The starting design was a nanobody that sat against a largely helical face of VapC9, an archaeal ribonuclease, and touched it with all three of its binding loops, CDR1, CDR2 and CDR3.

Target sequence: MKVLLDTNILMAPEQLGLDVFSELERLGYLEWLVPQPVIEELSWLSEHSKKGRDRRAARVGLGLAARCARIPGYGEADDILETLAVDLGAAVLTSDRELKKRLSRRGITVIYPRQSRYLEIAMQKEY

Starting binder sequence: QVKLEESGGGLVQAGGSLRLSCAASGSTFGILLIGWFRQAPGKEREFVADILTVDDTTYYADSVKGRFTIYRDNYKNTVYLQMNSLKPEDTAVYYCNAFVVRPGRDYWGQGTQVTVSS

Modelled complex:
Amino acid sequence: MKVLLDTNILMAPEQLGLDVFSELERLGYLEWLVPQPVIEELSWLSEHSKKGRDRRAARVGLGLAARCARIPGYGEADDILETLAVDLGAAVLTSDRELKKRLSRRGITVIYPRQSRYLEIAMQKEY
Amino acid sequence: QVKLEESGGGLVQAGGSLRLSCAASGSTFGILLIGWFRQAPGKEREFVADILTVDDTTYYADSVKGRFTIYRDNYKNTVYLQMNSLKPEDTAVYYCNAFVVRPGRDYWGQGTQVTVSS
Repeated sequence: MKVLLDTNILMAPEQLGLDVFSELERLGYLEWLVPQPVIEELSWLSEHSKKGRDRRAARVGLGLAARCARIPGYGEADDILETLAVDLGAAVLTSDRELKKRLSRRGITVIYPRQSRYLEIAMQKEY
Repeated sequence: QVKLEESGGGLVQAGGSLRLSCAASGSTFGILLIGWFRQAPGKEREFVADILTVDDTTYYADSVKGRFTIYRDNYKNTVYLQMNSLKPEDTAVYYCNAFVVRPGRDYWGQGTQVTVSS
């Protein structure tokens, strides 16, 4: 199964101590996809984020992204994630509550972190 | 598990140079970042420099830019910190640090003392 990863999720292993990839494997998601704009944002944060811990988390995120498949994308990150999820038949792993609601309305499978300890698949909207 | 062993610390005159080494052993495949922190007496531990292992991109604290160089030997799982133009303010215990993707945690060496006399 395919899953798209956002910037915040790729920073979560340093910030939260969450083993994102082991949890994705547990849920049956083995194709990890990263939009190119997410990689560009991580690069920018690694140099320019205000807090040293966040700059380091972005460097960790770049290292994790190198173990994922890079996917071309254009425009705003949330729009890109929605478009790519539809086009690729992929789930989206996000901690953004508003993005989760938006994607769920589209019938897109959403995965989210719970209590900084594990990942959970959001309940799909019924037909 | 990852084990980190520092060496190369010592006493040096201001304006002098030292090279620190950190040898990584054990399950080193998952190391994403490797580098150095330091802690001066009565102060909090602070970042010095690190390397992102995927492409060897380096990052430095502002206080050491232009004076310190981090690099690694890909064959020996060893990271080096070349410290030039040393100042008394660089006096600290220097700790090797590695961030490992699985389980997503930091590993620390025991530290090596660097003392810069005026």

Nothing was measured in a laboratory: every structure and every outcome here was computed. Residues are numbered sequentially along each chain, not by an antibody scheme.

In CDR1, Leu32 lay against the target's Gly63 and Leu64, Leu33 against its Arg56, Arg59 and Val60, and the backbone of Phe29 hydrogen-bonded to its Arg67. In CDR2, Asp50 formed a salt bridge with target Arg59. In CDR3, Phe99 covered the target's Pro13, Glu14 and Val60, while Arg102 and Asp106 paired with its Glu25 and Arg56, respectively. This binder served as the first working design, the best so far, against which swaps were judged.

## Design 1: N97T

N97T rendered the binder no more or less sticky in the prediction. In CDR3, Asn97 had hydrogen-bonded to target Arg56, which the shorter threonine only grazed. The binder's Phe37 came against that arginine, perhaps compensating, while its Leu33 left target Val60. The swap was not kept.

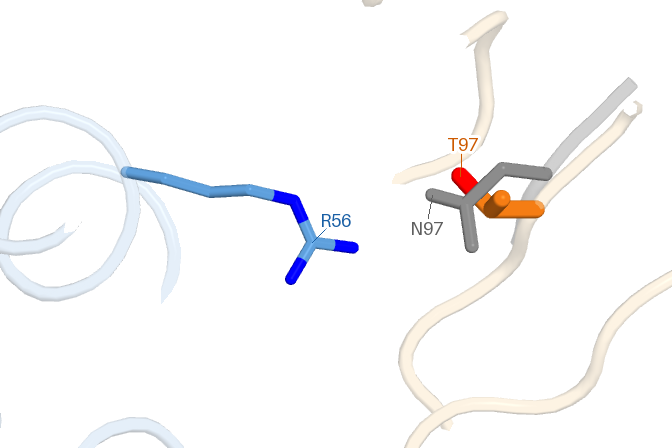
N97T beside target Arg56, with the old side chain gray, the new one orange and the target blue. Here and below, any dashes link polar atoms that lie close in one sampled model; the text counts only contacts that most of the models share.

## Design 2: F29N and L32R

Swapped into the working design, F29N and L32R severely impaired predicted binding. This CDR1 variant could not be placed reliably on the target, so its contacts were unknown. A charged arginine plausibly suited the nonpolar patch at target Gly63 and Leu64 poorly, but neither swap was tested alone. Both were dropped.

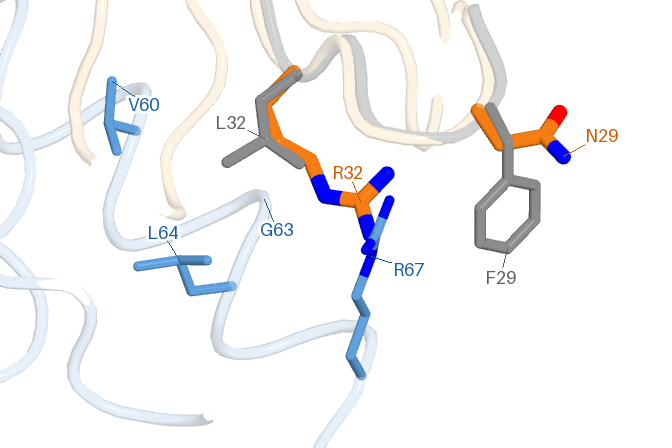
L32R and F29N laid onto the earlier design's pose, with target Val60, Gly63, Leu64 and Arg67.

## Design 3: L32I

For L32I, the computed effect on binding was favorable. Isoleucine kept leucine's contacts with target Gly63 and Leu64 and added Val60. Branching closer to the backbone may have fitted this helix surface better, even though the binder's Leu33 lost target Val60 and its Phe99 lost target Glu14. This became the working design.

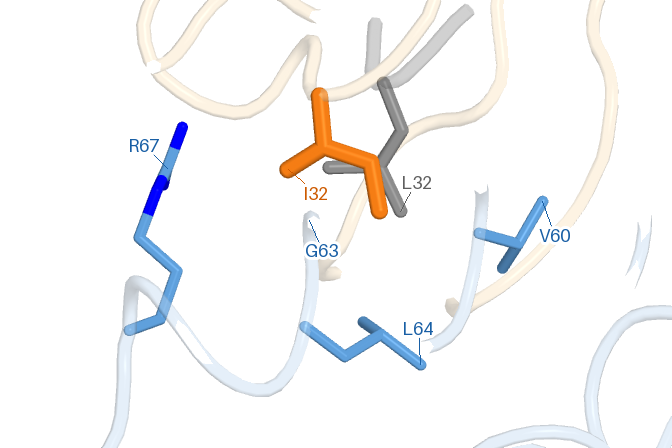
L32I with target Val60, Gly63, Leu64 and Arg67.

## Design 4: T57S

With T57S, the binder was expected to bind much as before. Thr57 in CDR2 had made no stable contact, whereas serine, smaller by a methyl group, formed a backbone hydrogen bond to target Arg59. The extra bond brought no evident benefit, and threonine stayed.

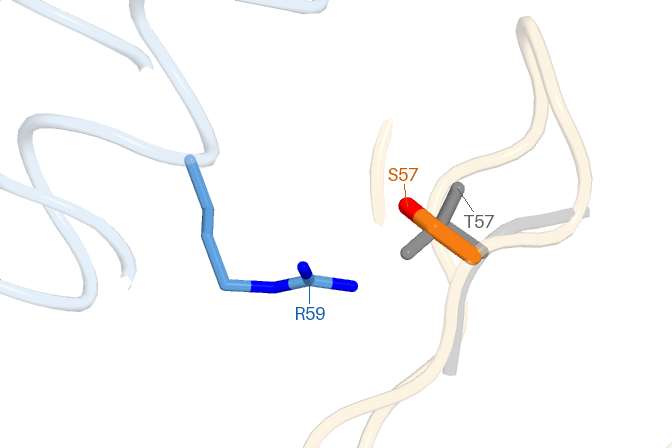
T57S beside target Arg59.

## Design 5: G30S

What G30S did was raise the predicted affinity. Glycine and serine alike only brushed target Arg67, but the backbone of the binder's neighboring Ile31 gained a hydrogen bond to it. Serine is less flexible than glycine and may have held CDR1 in a suitable shape. The swap was carried forward.

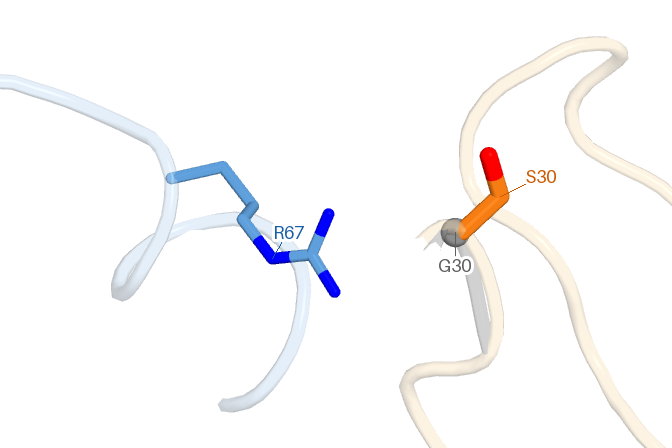
G30S beside target Arg67.

## Design 6: L52Q

L52Q probably impaired binding, according to the prediction. Leu52 in CDR2 had rested against target Leu62, while glutamine instead hydrogen-bonded to the backbone of target Arg59. An amide must shed water to enter an interface, and the new bond may not have repaid that cost. Leucine was retained.

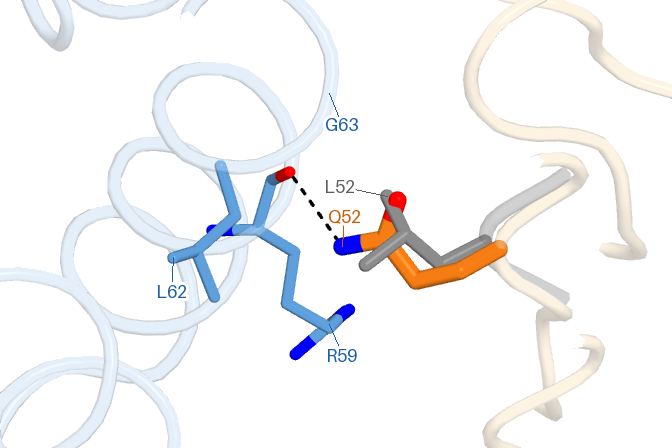
L52Q with target Arg59, Leu62 and Gly63.

## Design 7: L33P

L33P made the modelled binder far less sticky. Its Leu33 had lain against target Arg56 and Arg59, but with proline no dependable binding arrangement emerged. Proline restricts the backbone and lacks an amide hydrogen, so it may have distorted the end of CDR1 as well as removing leucine's reach. The swap was discarded.

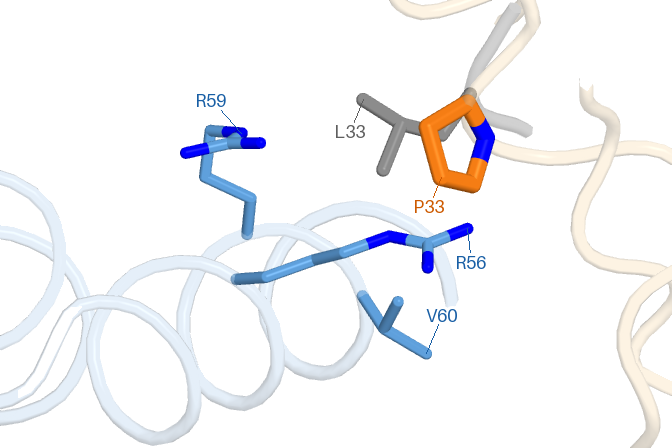
L33P with target Arg56, Arg59 and Val60.

## Design 8: L33I

Introduced into the working design, L33I weakened predicted binding. Isoleucine kept leucine's contact with target Arg59 but lost Arg56. The binder's Leu52 and Arg102 also parted from target Leu62 and Trp32, respectively, although its Ile32 gained target Arg67. The branching that had helped one position earlier apparently fitted less well here, and Leu33 stayed.

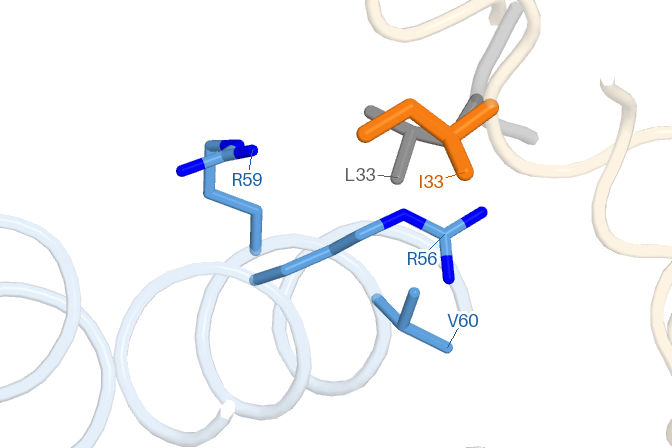
L33I with target Arg56, Arg59 and Val60.

## Design 9: F29W, Y59F and F99D

Together, F29W, Y59F and F99D were computed to be unfavorable. The first two preserved their contacts, a backbone bond to target Arg67 and packing against target Arg59. In CDR3, Asp99 kept target Val60 and gained a salt bridge to Arg56, but lost Pro13 and brought its negative charge near Glu14. The binder's Gly104 also lost its backbone bond to target Asp19. Repulsion and the missing aromatic ring were plausible causes, though no swap was isolated. None was kept.

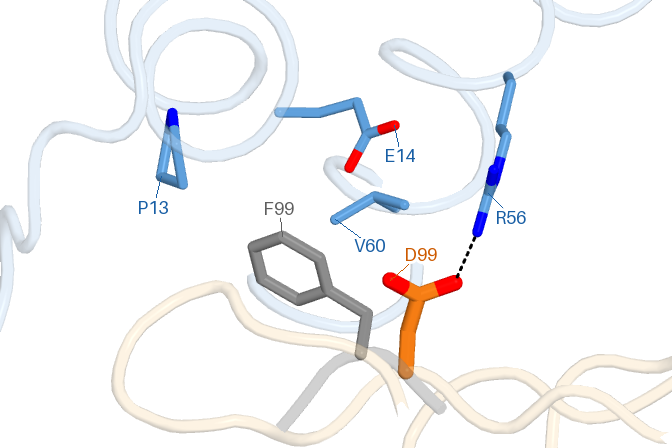
F99D with target Pro13, Glu14, Arg56 and Val60.

## Design 10: D106L

With D106L, the binder was predicted to hold the target less avidly. Asp106 in CDR3 had paired with target Arg56 while lying near the like-charged Glu14, and leucine scarcely reached either. The binder's Ile31 also lost its bond to target Arg67. A bulky, oily side chain was perhaps a poor neighbor for two charged residues, and the swap was set aside.

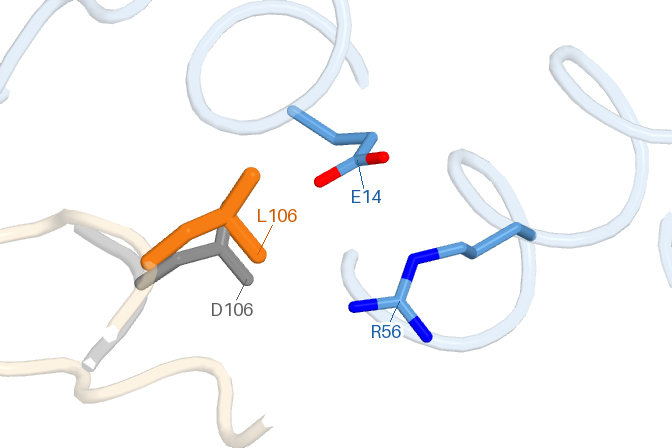
D106L with target Glu14 and Arg56.

## Design 11: V101L and D106N

The joint effect of V101L and D106N was to raise the modelled affinity. In CDR3, Leu101 kept valine's contact with target Phe21 and exchanged Leu64 for Arg67. The binder's Asn106 hydrogen-bonded to both target Glu14 and Arg56, giving up the salt bridge but also the like-charge pairing.

Relief of repulsion, leucine's longer reach or both may have outweighed lost packing elsewhere, including that of binder Ile32 on target Val60. Both swaps entered the working design.

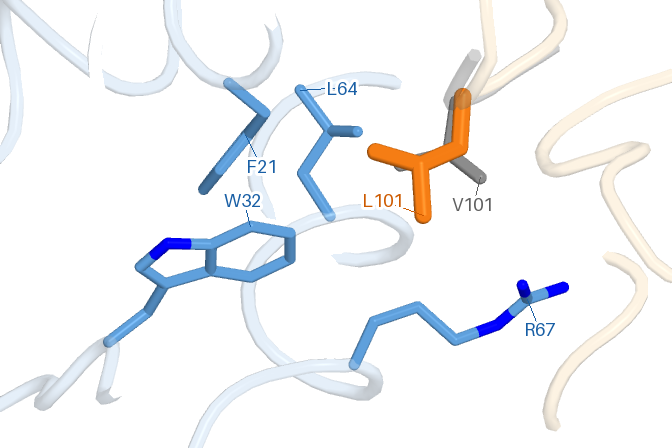
V101L with target Phe21, Trp32, Leu64 and Arg67.

## Design 12: G104T

G104T probably made no difference to binding, as computed. Threonine preserved the CDR3 glycine's backbone bond to target Asp19, added another hydrogen bond to it, and nestled against target Pro13, Asp19 and Leu64. These richer contacts did not explain the unchanged outcome, and the working design stayed as it was.

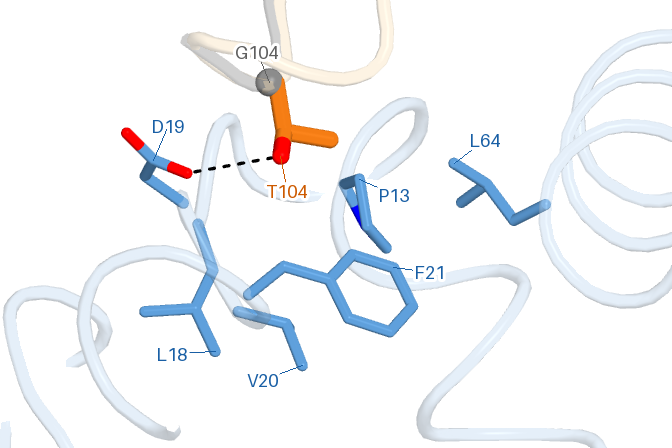
G104T with target Pro13, Asp19, Phe21, Leu64 and their neighbors.

## Design 13: I32V and F99Q

I32V and F99Q left the binder less sticky in the prediction. Its Val32 touched the same target residues as isoleucine had: Gly63, Leu64 and Arg67. Its Gln99 kept target Val60 but lost phenylalanine's contacts with Pro13 and Leu64. This suggested that a flexible polar chain covered the nonpolar patch less well than a ring, although the smaller valine may have contributed. Neither swap was retained.

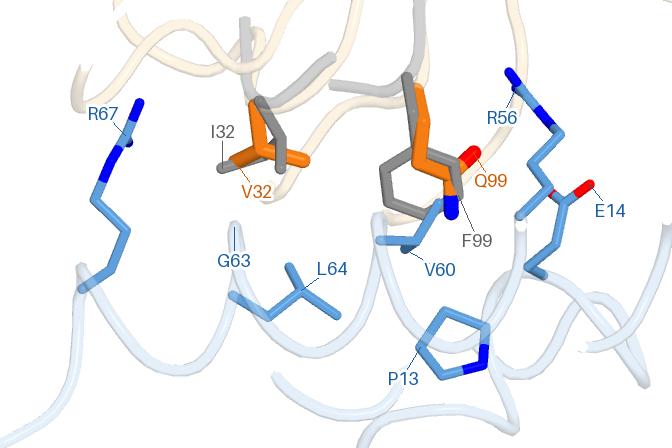
I32V and F99Q with target Pro13, Glu14, Arg56, Val60, Gly63, Leu64 and Arg67.

## Design 14: V100T, G104T and N106G

Swapped in together, V100T, G104T and N106G boosted predicted binding. Within CDR3, Thr100 just grazed target Leu64, where valine had made no lasting contact, and Gly106 gave up asparagine's bonds to target Glu14 and Arg56. Thr104 made the contacts seen in design 12, and also lay against target Phe21 and hydrogen-bonded to its backbone.

Because G104T alone had changed little, the gain appeared to need at least one of its companions. A flexible glycine may have let the loop settle more closely. All three swaps were carried forward.

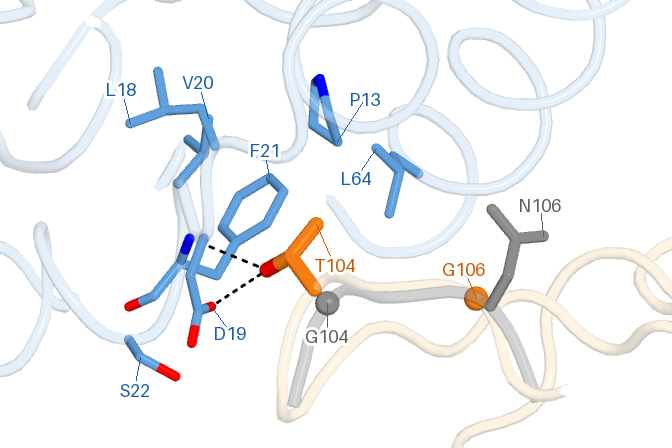
G104T and N106G with target Pro13, Leu18 through Ser22, and Leu64.

## Design 15: I32L

With I32L, the binder was expected to bind less avidly. The restored leucine kept target Gly63, Leu64 and Arg67 but lost Val60. In CDR3, Arg102 lost its packing against target Glu25 and Trp32, and Thr104 its bond to the backbone of target Phe21. The reversal supported the inference from design 3 that isoleucine's shape fitted better, and Ile32 remained.

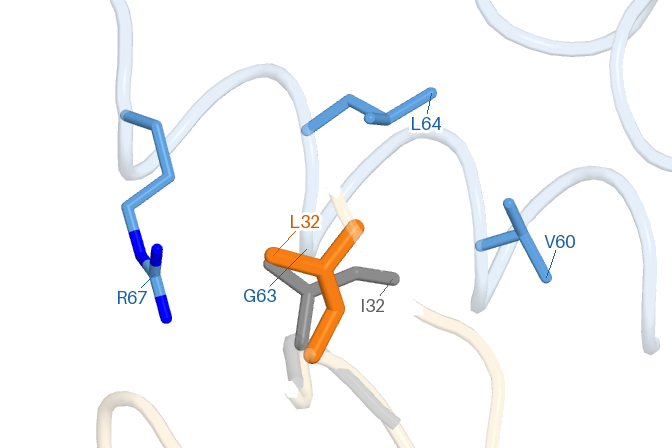
I32L with target Val60, Gly63, Leu64 and Arg67.

## Design 16: I32S, Y59R and L101W

What I32S, Y59R and L101W did was lower the computed affinity. Of isoleucine's partners, the small, polar serine kept only target Gly63, and CDR1 lost its backbone bonds to target Arg67. The new CDR2 arginine still touched target Arg59, as tyrosine had, but placed a positive charge near it and target Arg55. Tryptophan retained leucine's contacts with target Phe21, Trp32 and Arg67. Lost packing and repulsion were both plausible causes, and all three swaps were dropped.

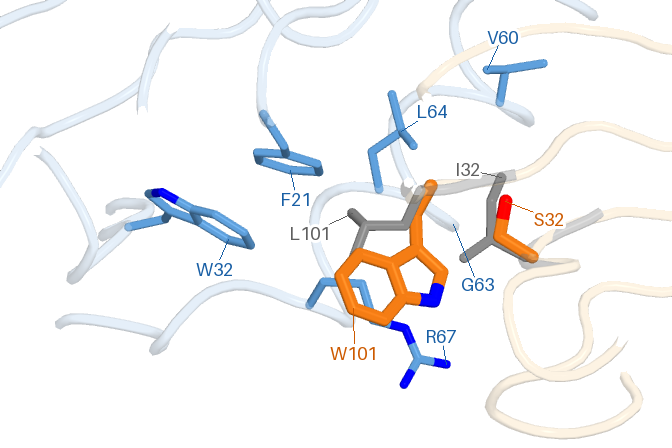
L101W and I32S with target Phe21, Trp32, Val60, Gly63, Leu64 and Arg67.

## The final design and the target's preferences

Design 14 was the best overall, with a confidently modelled interface and far better predicted binding than the start. It carried G30S, L32I, V100T, V101L, G104T and, by way of asparagine, D106G.

Final binder sequence: QVKLEESGGGLVQAGGSLRLSCAASGSTFSIILIGWFRQAPGKEREFVADILTVDDTTYYADSVKGRFTIYRDNYKNTVYLQMNSLKPEDTAVYYCNAFTLRPTRGYWGQGTQVTVSS

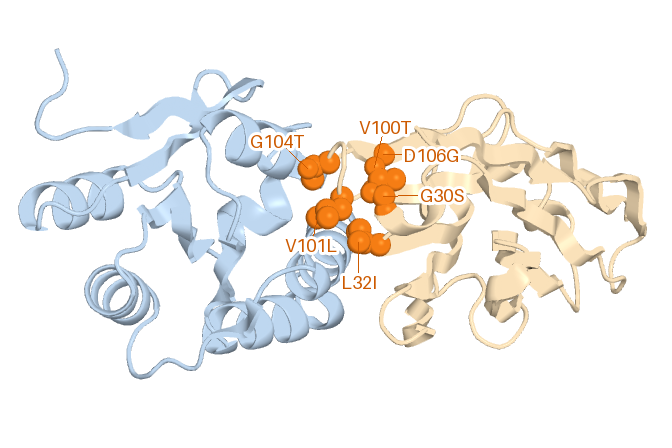
The whole final complex, with the target pale blue, the binder pale orange and the side chains that differ from the start as orange spheres.

The predictions favored closely fitted nonpolar side chains along the target helix running from Arg56 to Arg67. In the binder, that meant isoleucine at 32 but leucine at 33, with serine at 30 beside the backbone bonds to target Arg67. In CDR2, leucine was preferred to glutamine at 52. The binder's Asp50 and Arg102, never varied, supplied opposite charges for the target's arginines and its Glu25, respectively.

In CDR3, the favored combination placed aromatic Phe99 over target Pro13 and Val60, nonpolar Leu101 against target Phe21 and Trp32, and the small hydrogen-bonding Thr104 at target Asp19 and Phe21. Thr104 was part of a gain only alongside Thr100 and Gly106, so these are best treated as a set.

The predictions disfavored proline or isoleucine at binder position 33 and leucine at 106. On the less direct evidence of combined swaps, they also argued against polar or charged residues at 32 and 99, and against a positive charge at binder position 59, facing the target's arginines.